# Fitting a helical minibinder to YajD

The site on the putative HNH nuclease YajD posed a mixed chemical problem. Its loops offered backbone groups for hydrogen bonding, while nonpolar and charged side chains lay close together across loops and helices. A 76-residue minibinder had to cover this surface without leaving buried polar groups unpaired.

Target sequence: MPIFIQRAQYLRGELMPIYKRCSRCGKRIQTGSRCPCQKERHREYDRYSRDNKSKKFYDSAEWQRIRENVLDMDQYIDVYMYMTEGVVIRADTVHHVIPLRDDWNKRNDPDNLMSLNHDTHSKIEQIYKTDKGKIQIELQKMLNEYRELVRQGAV

Starting binder sequence: DFAEEALKKLKKHAKKAFKKIDKSDEDDEDKLKNKYKALNKTLKKLKKYFKKNNASKKDYKKAQAILVNAPKKSLQ

This is the structural model for those sequences.
């Protein structure tokens, strides 16, 4: 690969390498830059660490107690299907409106936790892939309205 | 006046269906499934009645919530 000459080489009056080889993968990279392979390894490690942290959280006794409390609070009703379609479907999972990766501190906050059936949860997870901000706002409003109905004895 | 009569009739219908299911020989899990089915059939009738009579969305949601609340302890 040819050596590219840049302005920085001329300013010091000496010939400096524009590129160096990554000590791990051997690719030529711009001097001063981080190799793509290092960036990818850091992203993979961060993802792995988040997955482990999430797994430990979902397996914790604290989460199991909070999960049951939220399901009881929501009357074991799928909040989404009740509020959108007027059907009563048994809830069996608790959805984080703001995901764990986006705000860990809200992981046990009941205002961030919405009771759903697993089928509904799967559908909502697909919507998060394309319209995350919009769906989060809609779910939060829906949850607040549902819990007000429950508080008033209407559910 | 229409909404109150329809709701009263449908609440009674759902209650009767739940009592019949509770007296059946099925296990608790199947009884629960049948109760959800019965309630949702009643809710479908409510939706049809309110649509047919051009009820507001607010009145429909209120009636729906009342209908679900009546047998809710049996759904737990």
């Amino acid at each position: 690969m040819p050596i590219f000459i840049q302005r920085a080489q001329y300013l010091r009056g000496e010939l400096m390498p524009i590129y160096k080889r990554c000590s791990r993968c051997g690719k030529r990279i711009q001097t001063g830059s981080r190799c793509p392979c290092q960036k990818e390894r850091h992203r993979e490690y961060d993802r792995y660490s988040r997955d482990n942290k999430s797994k430990k959280f979902y397996d914790s006794a604290e989460w199991q107690r909070i999960r049951e409390n939220v399901l009881d609070m929501d009357q074991y009703i799928d909040v989404y299907m009740y509020m959108t379609e007027g059907v009563v479907i048994r809830a069996d999972t608790v959805h984080h409106v703001i995901p764990l990766r986006d705000d860990w501190n809200k992981r046990n906050d009941p205002d961030n936790l919405m009771s759903l059936n697993h089928d509904t949860h799967s559908k909502i997870e697909q919507i998060y892939k394309t319209d995350k901000g919009k769906i989060q706002i809609e779910l939060q409003k829906m949850l607040n309205e549902y819990r007000e109905l429950v508080r008033q004895g209407a559910v | 006046d229409f909404a109150e009569e329809a709701l009263k009739k449908l609440k009674k219908h759902a209650k009767k269906a739940f009592k019949k299911i509770d007296k059946s020989d099925e296990d608790d899990e199947d009884k629960l499934k049948n109760k959800y089915k019965a309630l949702n059939k009643t809710l479908k009738k409510l939706k049809k009645y309110f649509k047919k009579n051009n009820a507001s969305k607010k009145d429909y949601k209120k009636a729906q919530a009342i209908l679900v609340n009546a047998p809710k302890k049996s759904l737990q």

All structures and binding effects here were computed, and none was measured experimentally. At the start, binder helix 2 lay against target Val88 to Arg90, and helix 3 reached target Tyr82 and the target's C-terminus. A script chose the substitutions, applying each set to the best design so far.

## Variant 1

Lys57Arg and Lys61Leu changed helix 3, where Lys57 had no stable partner and Lys61 only grazed target Met83. The variant ranked far better, and both substitutions were kept. Arg57 formed a salt bridge with target Glu145, while Leu61 settled against target Met83 and Leu149. The charge pair, the nonpolar burial or both could have produced the gain.

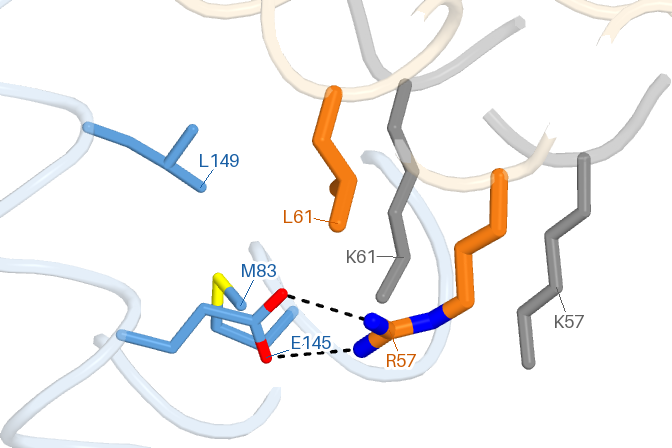
Lys61Leu and Lys57Arg, with old side chains in gray, new ones in orange, and target Met83, Glu145 and Leu149 in blue. In every panel, a dashed line is a polar contact in that particular model; only those that persist from model to model count as bonds in the text.

## Variant 2

Leu39Ile, Leu43Tyr and Val68Leu altered three residues resting on target Val88, and Arg57Asn replaced the partner of target Glu145. The variant ranked far worse and was dropped. No reliable binding pose emerged, so contacts could not explain the result, though crowding around Val88 was one possibility.

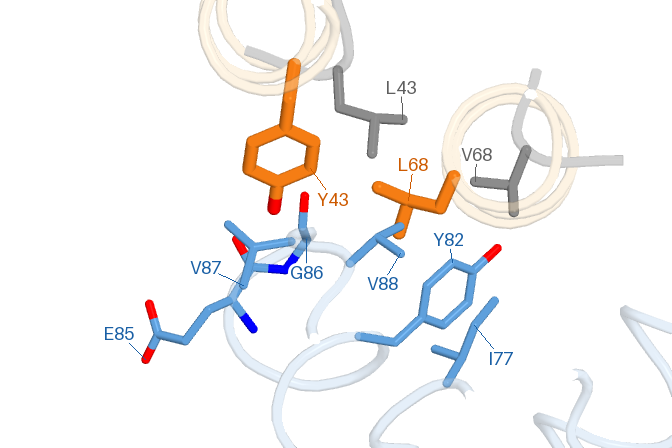
Val68Leu and Leu43Tyr, overlaid on the earlier pose, near target Ile77, Tyr82 and Val88.

## Variant 3

Gln64Gly and Ala65Leu replaced two residues that hydrogen-bonded to target Tyr82, with Ala65 also touching target Leu149. The modelled interface improved, and both were carried forward. Leu65 kept the backbone hydrogen bond and nestled among target Tyr82, Tyr146, Leu149 and Val150, whereas Gly64 made little contact. Binder Arg57 shifted from Glu145 to the target backbone at Met83 and Thr84. Filling the nonpolar patch probably helped, although glycine may also have allowed a closer approach.

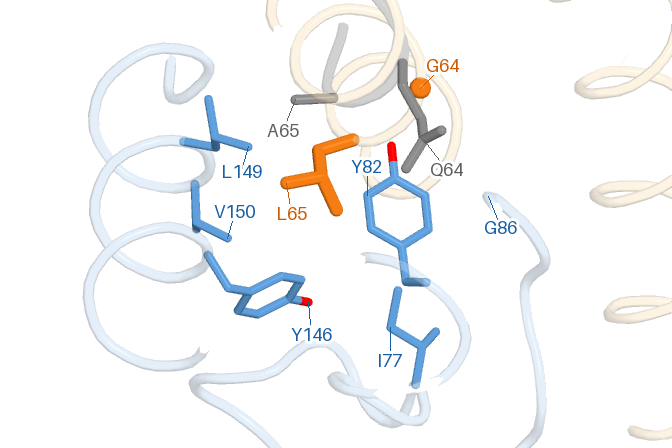
Ala65Leu and Gln64Gly beside target Tyr82, Tyr146, Leu149 and Val150.

## Variant 4

Leu43Val, Leu61Pro, Val68Ile and Leu75Met came together. Leu43 had touched target Val88, Leu61 had lain against target Tyr82 and Met83, and the other two made only light contacts. The set was predicted to diminish binding greatly and was discarded. Ile68 gained packing, but Pro61 traded its packing partners for target Leu149, and binder Arg57 lost its hydrogen bonds. Proline, lacking a backbone NH, may have distorted helix 3.

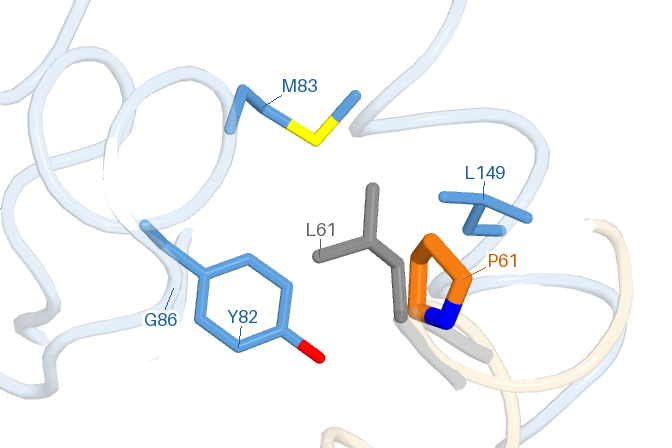
Leu61Pro with target Tyr82, Met83 and Leu149.

## Variant 5

This variant combined Glu29Gln, Leu43Val, Tyr60Lys and Leu61Glu. On the target, Glu29 had paired with Arg90, Leu43 had touched Val88, Tyr60 had bonded to the Gly86 backbone, and Leu61 had covered Tyr82 and Met83. It underperformed severely in silico and was not kept. It could not be placed with confidence, so a penalty for burying Glu61 remained only a conjecture.

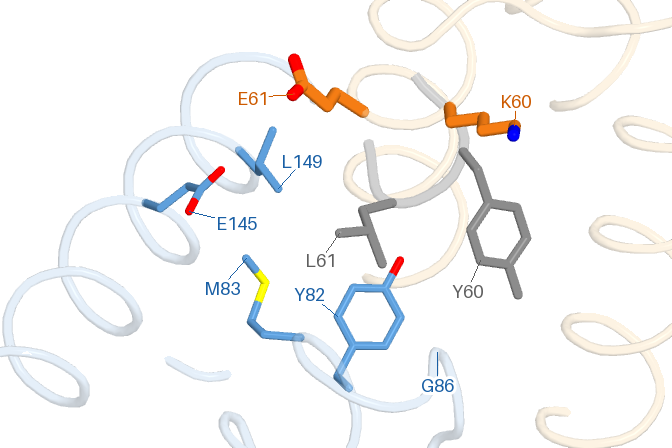
Leu61Glu and Tyr60Lys, superimposed on the earlier pose, near target Tyr82, Met83, Gly86 and Glu145.

## Variant 6

Tyr36Phe and Tyr60Phe removed the hydroxyls of residues that hydrogen-bonded to the target backbone at Tyr76 and Gly86, respectively. The ranking was essentially unchanged, and the tyrosines stayed. Both bonds disappeared, but Phe36 still lay across target Val88, Ile89 and Arg90, suggesting that the ring mattered more than its hydroxyl.

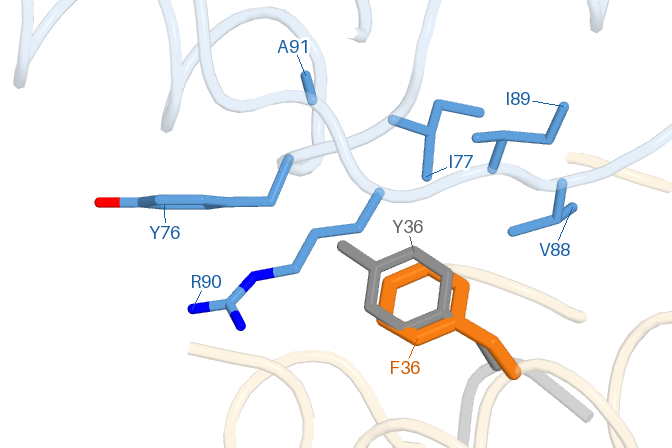
Tyr36Phe with target Tyr76, Val88, Ile89 and Arg90.

## Variant 7

Tyr36Phe returned alongside Arg57Ile. Tyr36 had contacted target Tyr76 and Val88 to Arg90, while Arg57 had bonded to the backbone of target Met83 and Thr84. The pair was expected to hurt binding and was set aside. Phe36 retained its packing, but Ile57 found no lasting partner. Since Tyr36Phe had been tolerated in variant 6, isoleucine was the likelier cause, perhaps because its β-branched side chain suited the helix poorly.

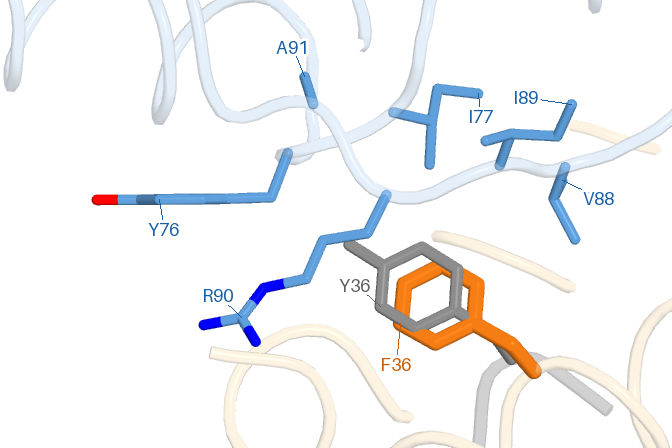
Tyr36Phe beside target Tyr76, Ile77 and Val88 to Ala91.

## Variant 8

Leu32Glu, Tyr60His, Lys62Ala and Leu65Pro changed residues that had touched target Arg90, Gly86, Gln152 and the patch around Tyr146, respectively. The modelled interface deteriorated, and none was retained. Glu32 formed a salt bridge with Arg90, but His60 and Ala62 made little contact. Pro65 lost both the packing against Tyr146 and the backbone hydrogen bond to target Tyr82, making this helix-disrupting residue a plausible, though unisolated, cause.

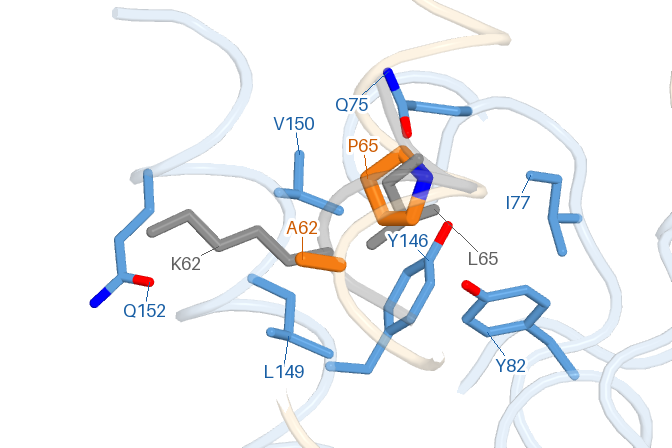
Leu65Pro and Lys62Ala with target Tyr82, Tyr146, Leu149, Val150 and Gln152.

## Variant 9

The substitutions were Leu32Glu, Leu43Ile, Pro71Leu and Lys72Arg. Leu32 had leaned on target Arg90 and Leu43 on target Val88, while Pro71 and Lys72 had no persistent contacts. The variant outperformed its parent in silico and became the best design so far. Binder Arg72 engaged target Asp72 through a salt bridge and a hydrogen bond to its backbone, and also lay against target Gln75. Ile43 stayed on Val88, Glu32 only brushed Arg90, and Leu71 remained unengaged. The arginine contacts offered the most direct explanation, although removing a helical proline could also have helped.

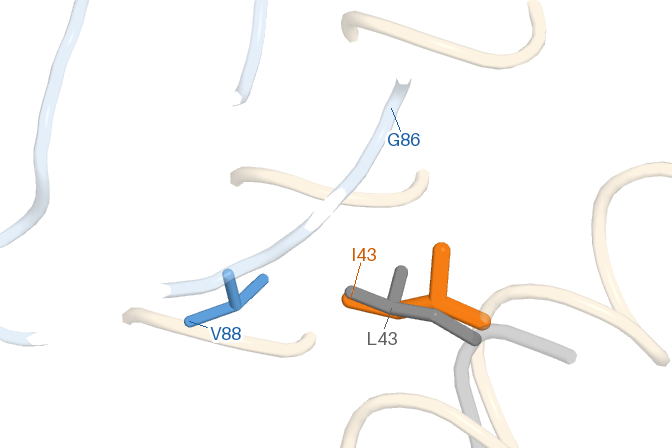
Leu43Ile next to target Gly86 and Val88.

## Variant 10

Glu32Ala trimmed a residue in faint contact with target Arg90, and Arg72Ile replaced the partner of target Asp72 and Gln75. The result ranked worse and was dropped. Ala32 had no stable contact, and Ile72 still touched Gln75 but could not pair with Asp72. Losing that polar attachment was the likely cost.

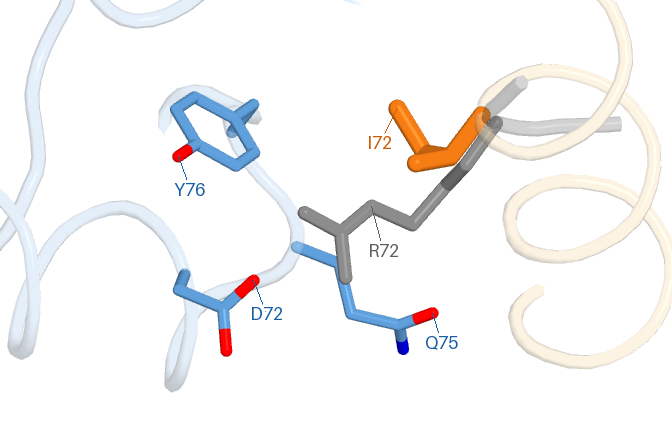
Binder Arg72Ile with target Asp72, Gln75 and Tyr76.

## Variant 11

Arg57Asn and Leu61Lys were tried together. By then, Arg57 reached target Met83 and Glu145, and Leu61 covered target Tyr82, Met83 and Leu149. Predicted binding held about level, and neither was adopted. Asn57 lost contact, but Lys61 still lay on Tyr82 and Met83 and added a hydrogen bond to the Met83 backbone. Its hydrocarbon stem apparently stood in for leucine, and the new bond may have offset the loss of arginine.

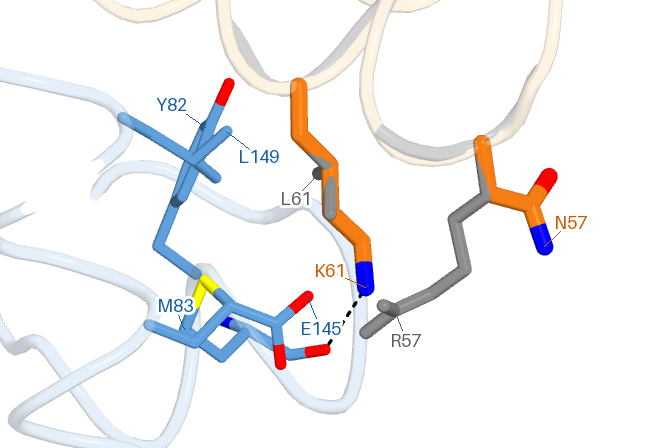
Leu61Lys and Arg57Asn near target Tyr82, Met83, Glu145 and Leu149.

## Variant 12

Leu65Thr changed the residue seated among target Tyr82, Tyr146, Leu149 and Val150, while Leu75Ile changed one that skimmed target Arg90. The variant performed comparably in silico, so both leucines remained. Ile75 made no regular contact. Thr65 kept its backbone hydrogen bonds and all its packing partners except Leu149, which binder Lys62 now touched. A smaller side chain therefore seemed adequate here.

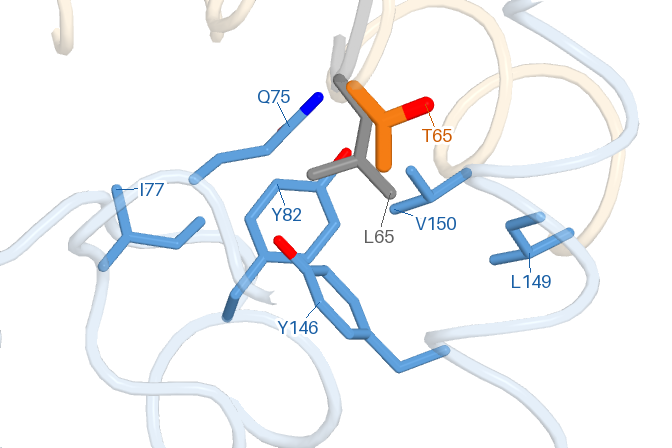
Leu65Thr among target Tyr82, Tyr146, Leu149 and Val150.

## Variant 13

Glu32Ala, Asn40Asp, Leu61Asp and Leu75Lys were combined. Asn40 had hydrogen-bonded to the backbone of target Val88, Leu61 had covered target Tyr82, Met83 and Leu149, and the others had grazed target Arg90. Binding was predicted to diminish sharply, and the variant was discarded. No dependable pose was available to show why. Aspartate might have been costly twice, lacking the side-chain donor of Asn40 and bringing negative charge to the nonpolar surroundings of position 61.

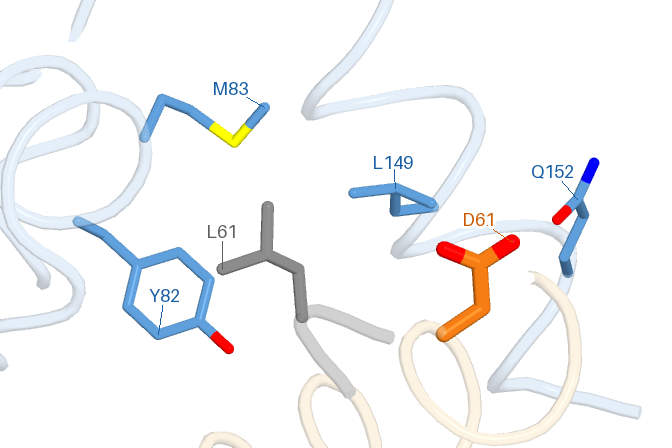
Leu61Asp, laid over the earlier pose, near target Tyr82, Met83 and Leu149.

## Variant 14

Lys62Glu reversed a charge beside target Gln152 and Gly153, and Val68Met lengthened a residue touching target Val88. The modelled interface deteriorated, so neither was kept. Glu62 moved to target Leu149, and Met68 added contacts with target Gln75 and Ile77. However, binder Leu65 lost its backbone bond to Gln75, and binder Ile66 left Gly153. Either substitution may have nudged helix 3 out of position.

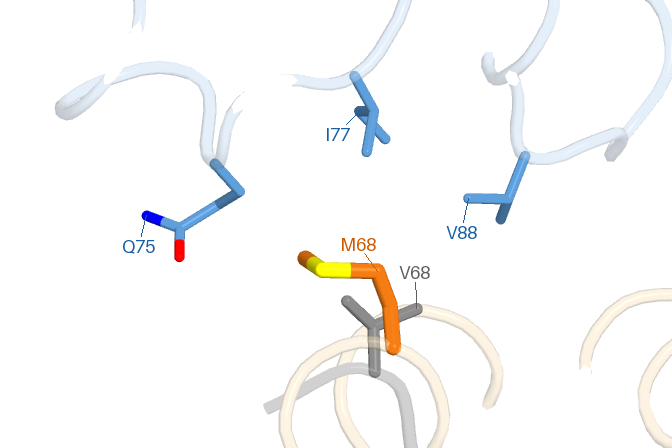
Val68Met with target Gln75, Ile77 and Val88, the old binder overlaid on the new pose.

## Variant 15

Tyr36Glu replaced the ring spanning target Val88 to Arg90, and Leu61Trp enlarged the residue on target Tyr82, Met83 and Leu149. The pair ranked far worse and was rejected. Trp61 kept the same partners. Glu36 bonded to the Arg90 backbone but no longer packed against Ile89 or Arg90, and binder Val68 left Val88. Reduced coverage of this loop was a likely cause, though the bulk of tryptophan could have contributed.

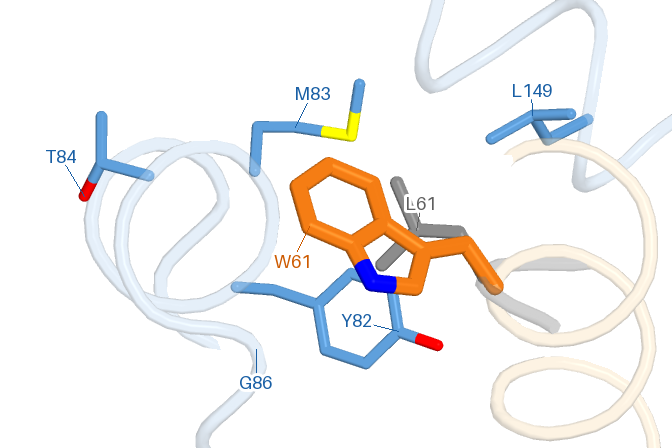
Leu61Trp with target Tyr82, Met83 and Leu149.

## Variant 16

Leu39Tyr altered a contact with target Val88, and Arg72Lys altered the partner of target Asp72 and Gln75. They were expected to hurt binding substantially and were not carried forward. Lys72 preserved the salt bridge but lost the bond to the Asp72 backbone, bonding to Gln75 instead. Tyr39 touched Val88 while binder Ile43 lost that contact, suggesting crowding, but the two effects could not be separated.

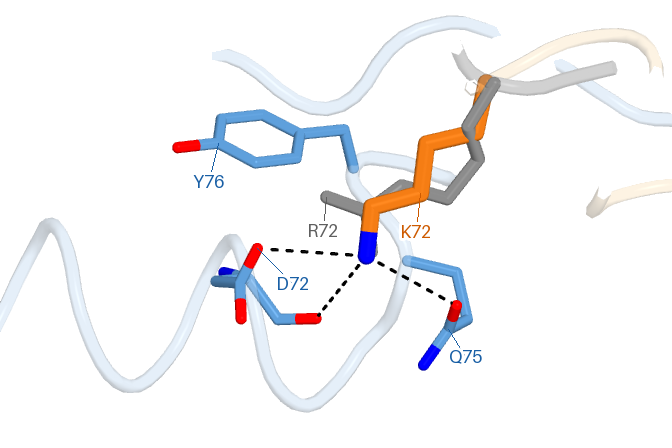
Binder Arg72Lys beside target Asp72, Gln75 and Tyr76.

## Variant 17

This variant carried Asn40Met, Leu61Phe, Gly64Ser and Ile66Val. On the target, Asn40 had bonded to Val88, Leu61 had covered Tyr82, Met83 and Leu149, Gly64 had brushed Tyr82, and Ile66 had touched Gly153. It underperformed by a wide margin in silico and was dropped. Without a trustworthy pose the cause stayed uncertain, although methionine could not supply the amide hydrogen bond of asparagine.

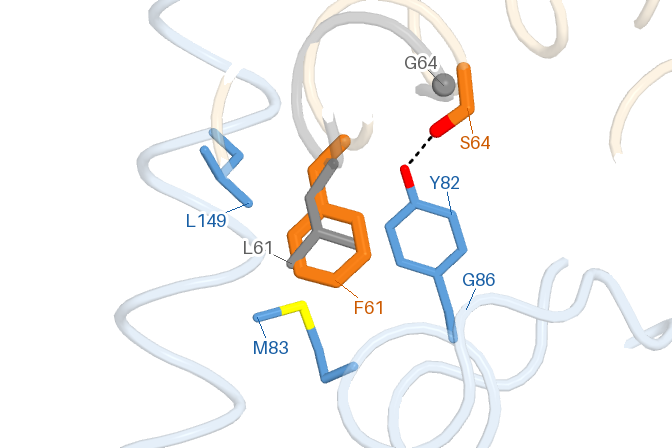
Leu61Phe and Gly64Ser, placed on the earlier pose, near target Tyr82, Met83, Gly86 and Leu149.

## The resulting design

Variant 9 was the overall best, ranking far better than the start with a confidently predicted interface. It carried Leu32Glu, Leu43Ile, Lys57Arg, Lys61Leu, Gln64Gly, Ala65Leu, Pro71Leu and Lys72Arg.

Final binder sequence: DFAEEALKKLKKHAKKAFKKIDKSDEDDEDKEKNKYKALNKTIKKLKKYFKKNNASRKDYLKAGLILVNALRKSLQ

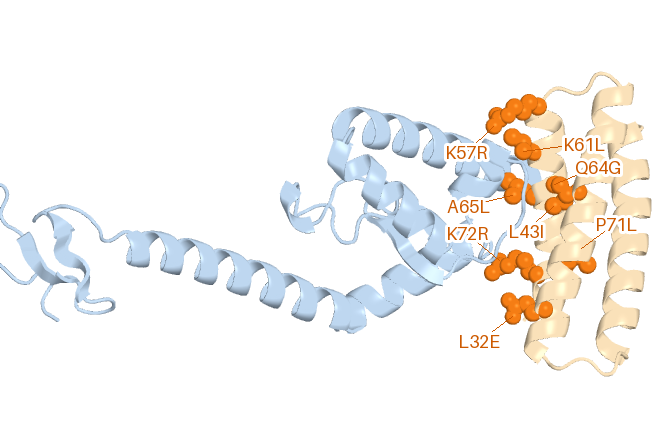
The final complex, with the target in pale blue, the binder in pale orange, and side chains that differ from the start as orange spheres.

## What this target wants from a binder

On binder helix 2, the predictions favored a close fit to the target loop from Val88 to Arg90. That meant an aromatic ring at position 36, aliphatic side chains at 39 and 43, and asparagine at 40 to hydrogen-bond with the loop backbone. Binder Val68 completed the cluster from helix 3.

Along helix 3, they favored leucines at 61 and 65 against the target patch of Tyr82, Met83, Tyr146, Leu149 and Val150, with glycine at 64. Lysine at 61 and threonine at 65 were tolerated in the combinations tried. Arginines flanked this core, with binder Arg72 gripping target Asp72 and the apparently more replaceable Arg57 reaching target Met83 and Glu145.

The predictions disfavored variants with proline at binder position 61 or 65, acidic residues at 36, 40, 61 or 62, aromatic bulk at 39, 43 or 61, larger residues at 68, or isoleucine at 57 or 72. Because every variant combined substitutions, these preferences for individual positions remained inferences.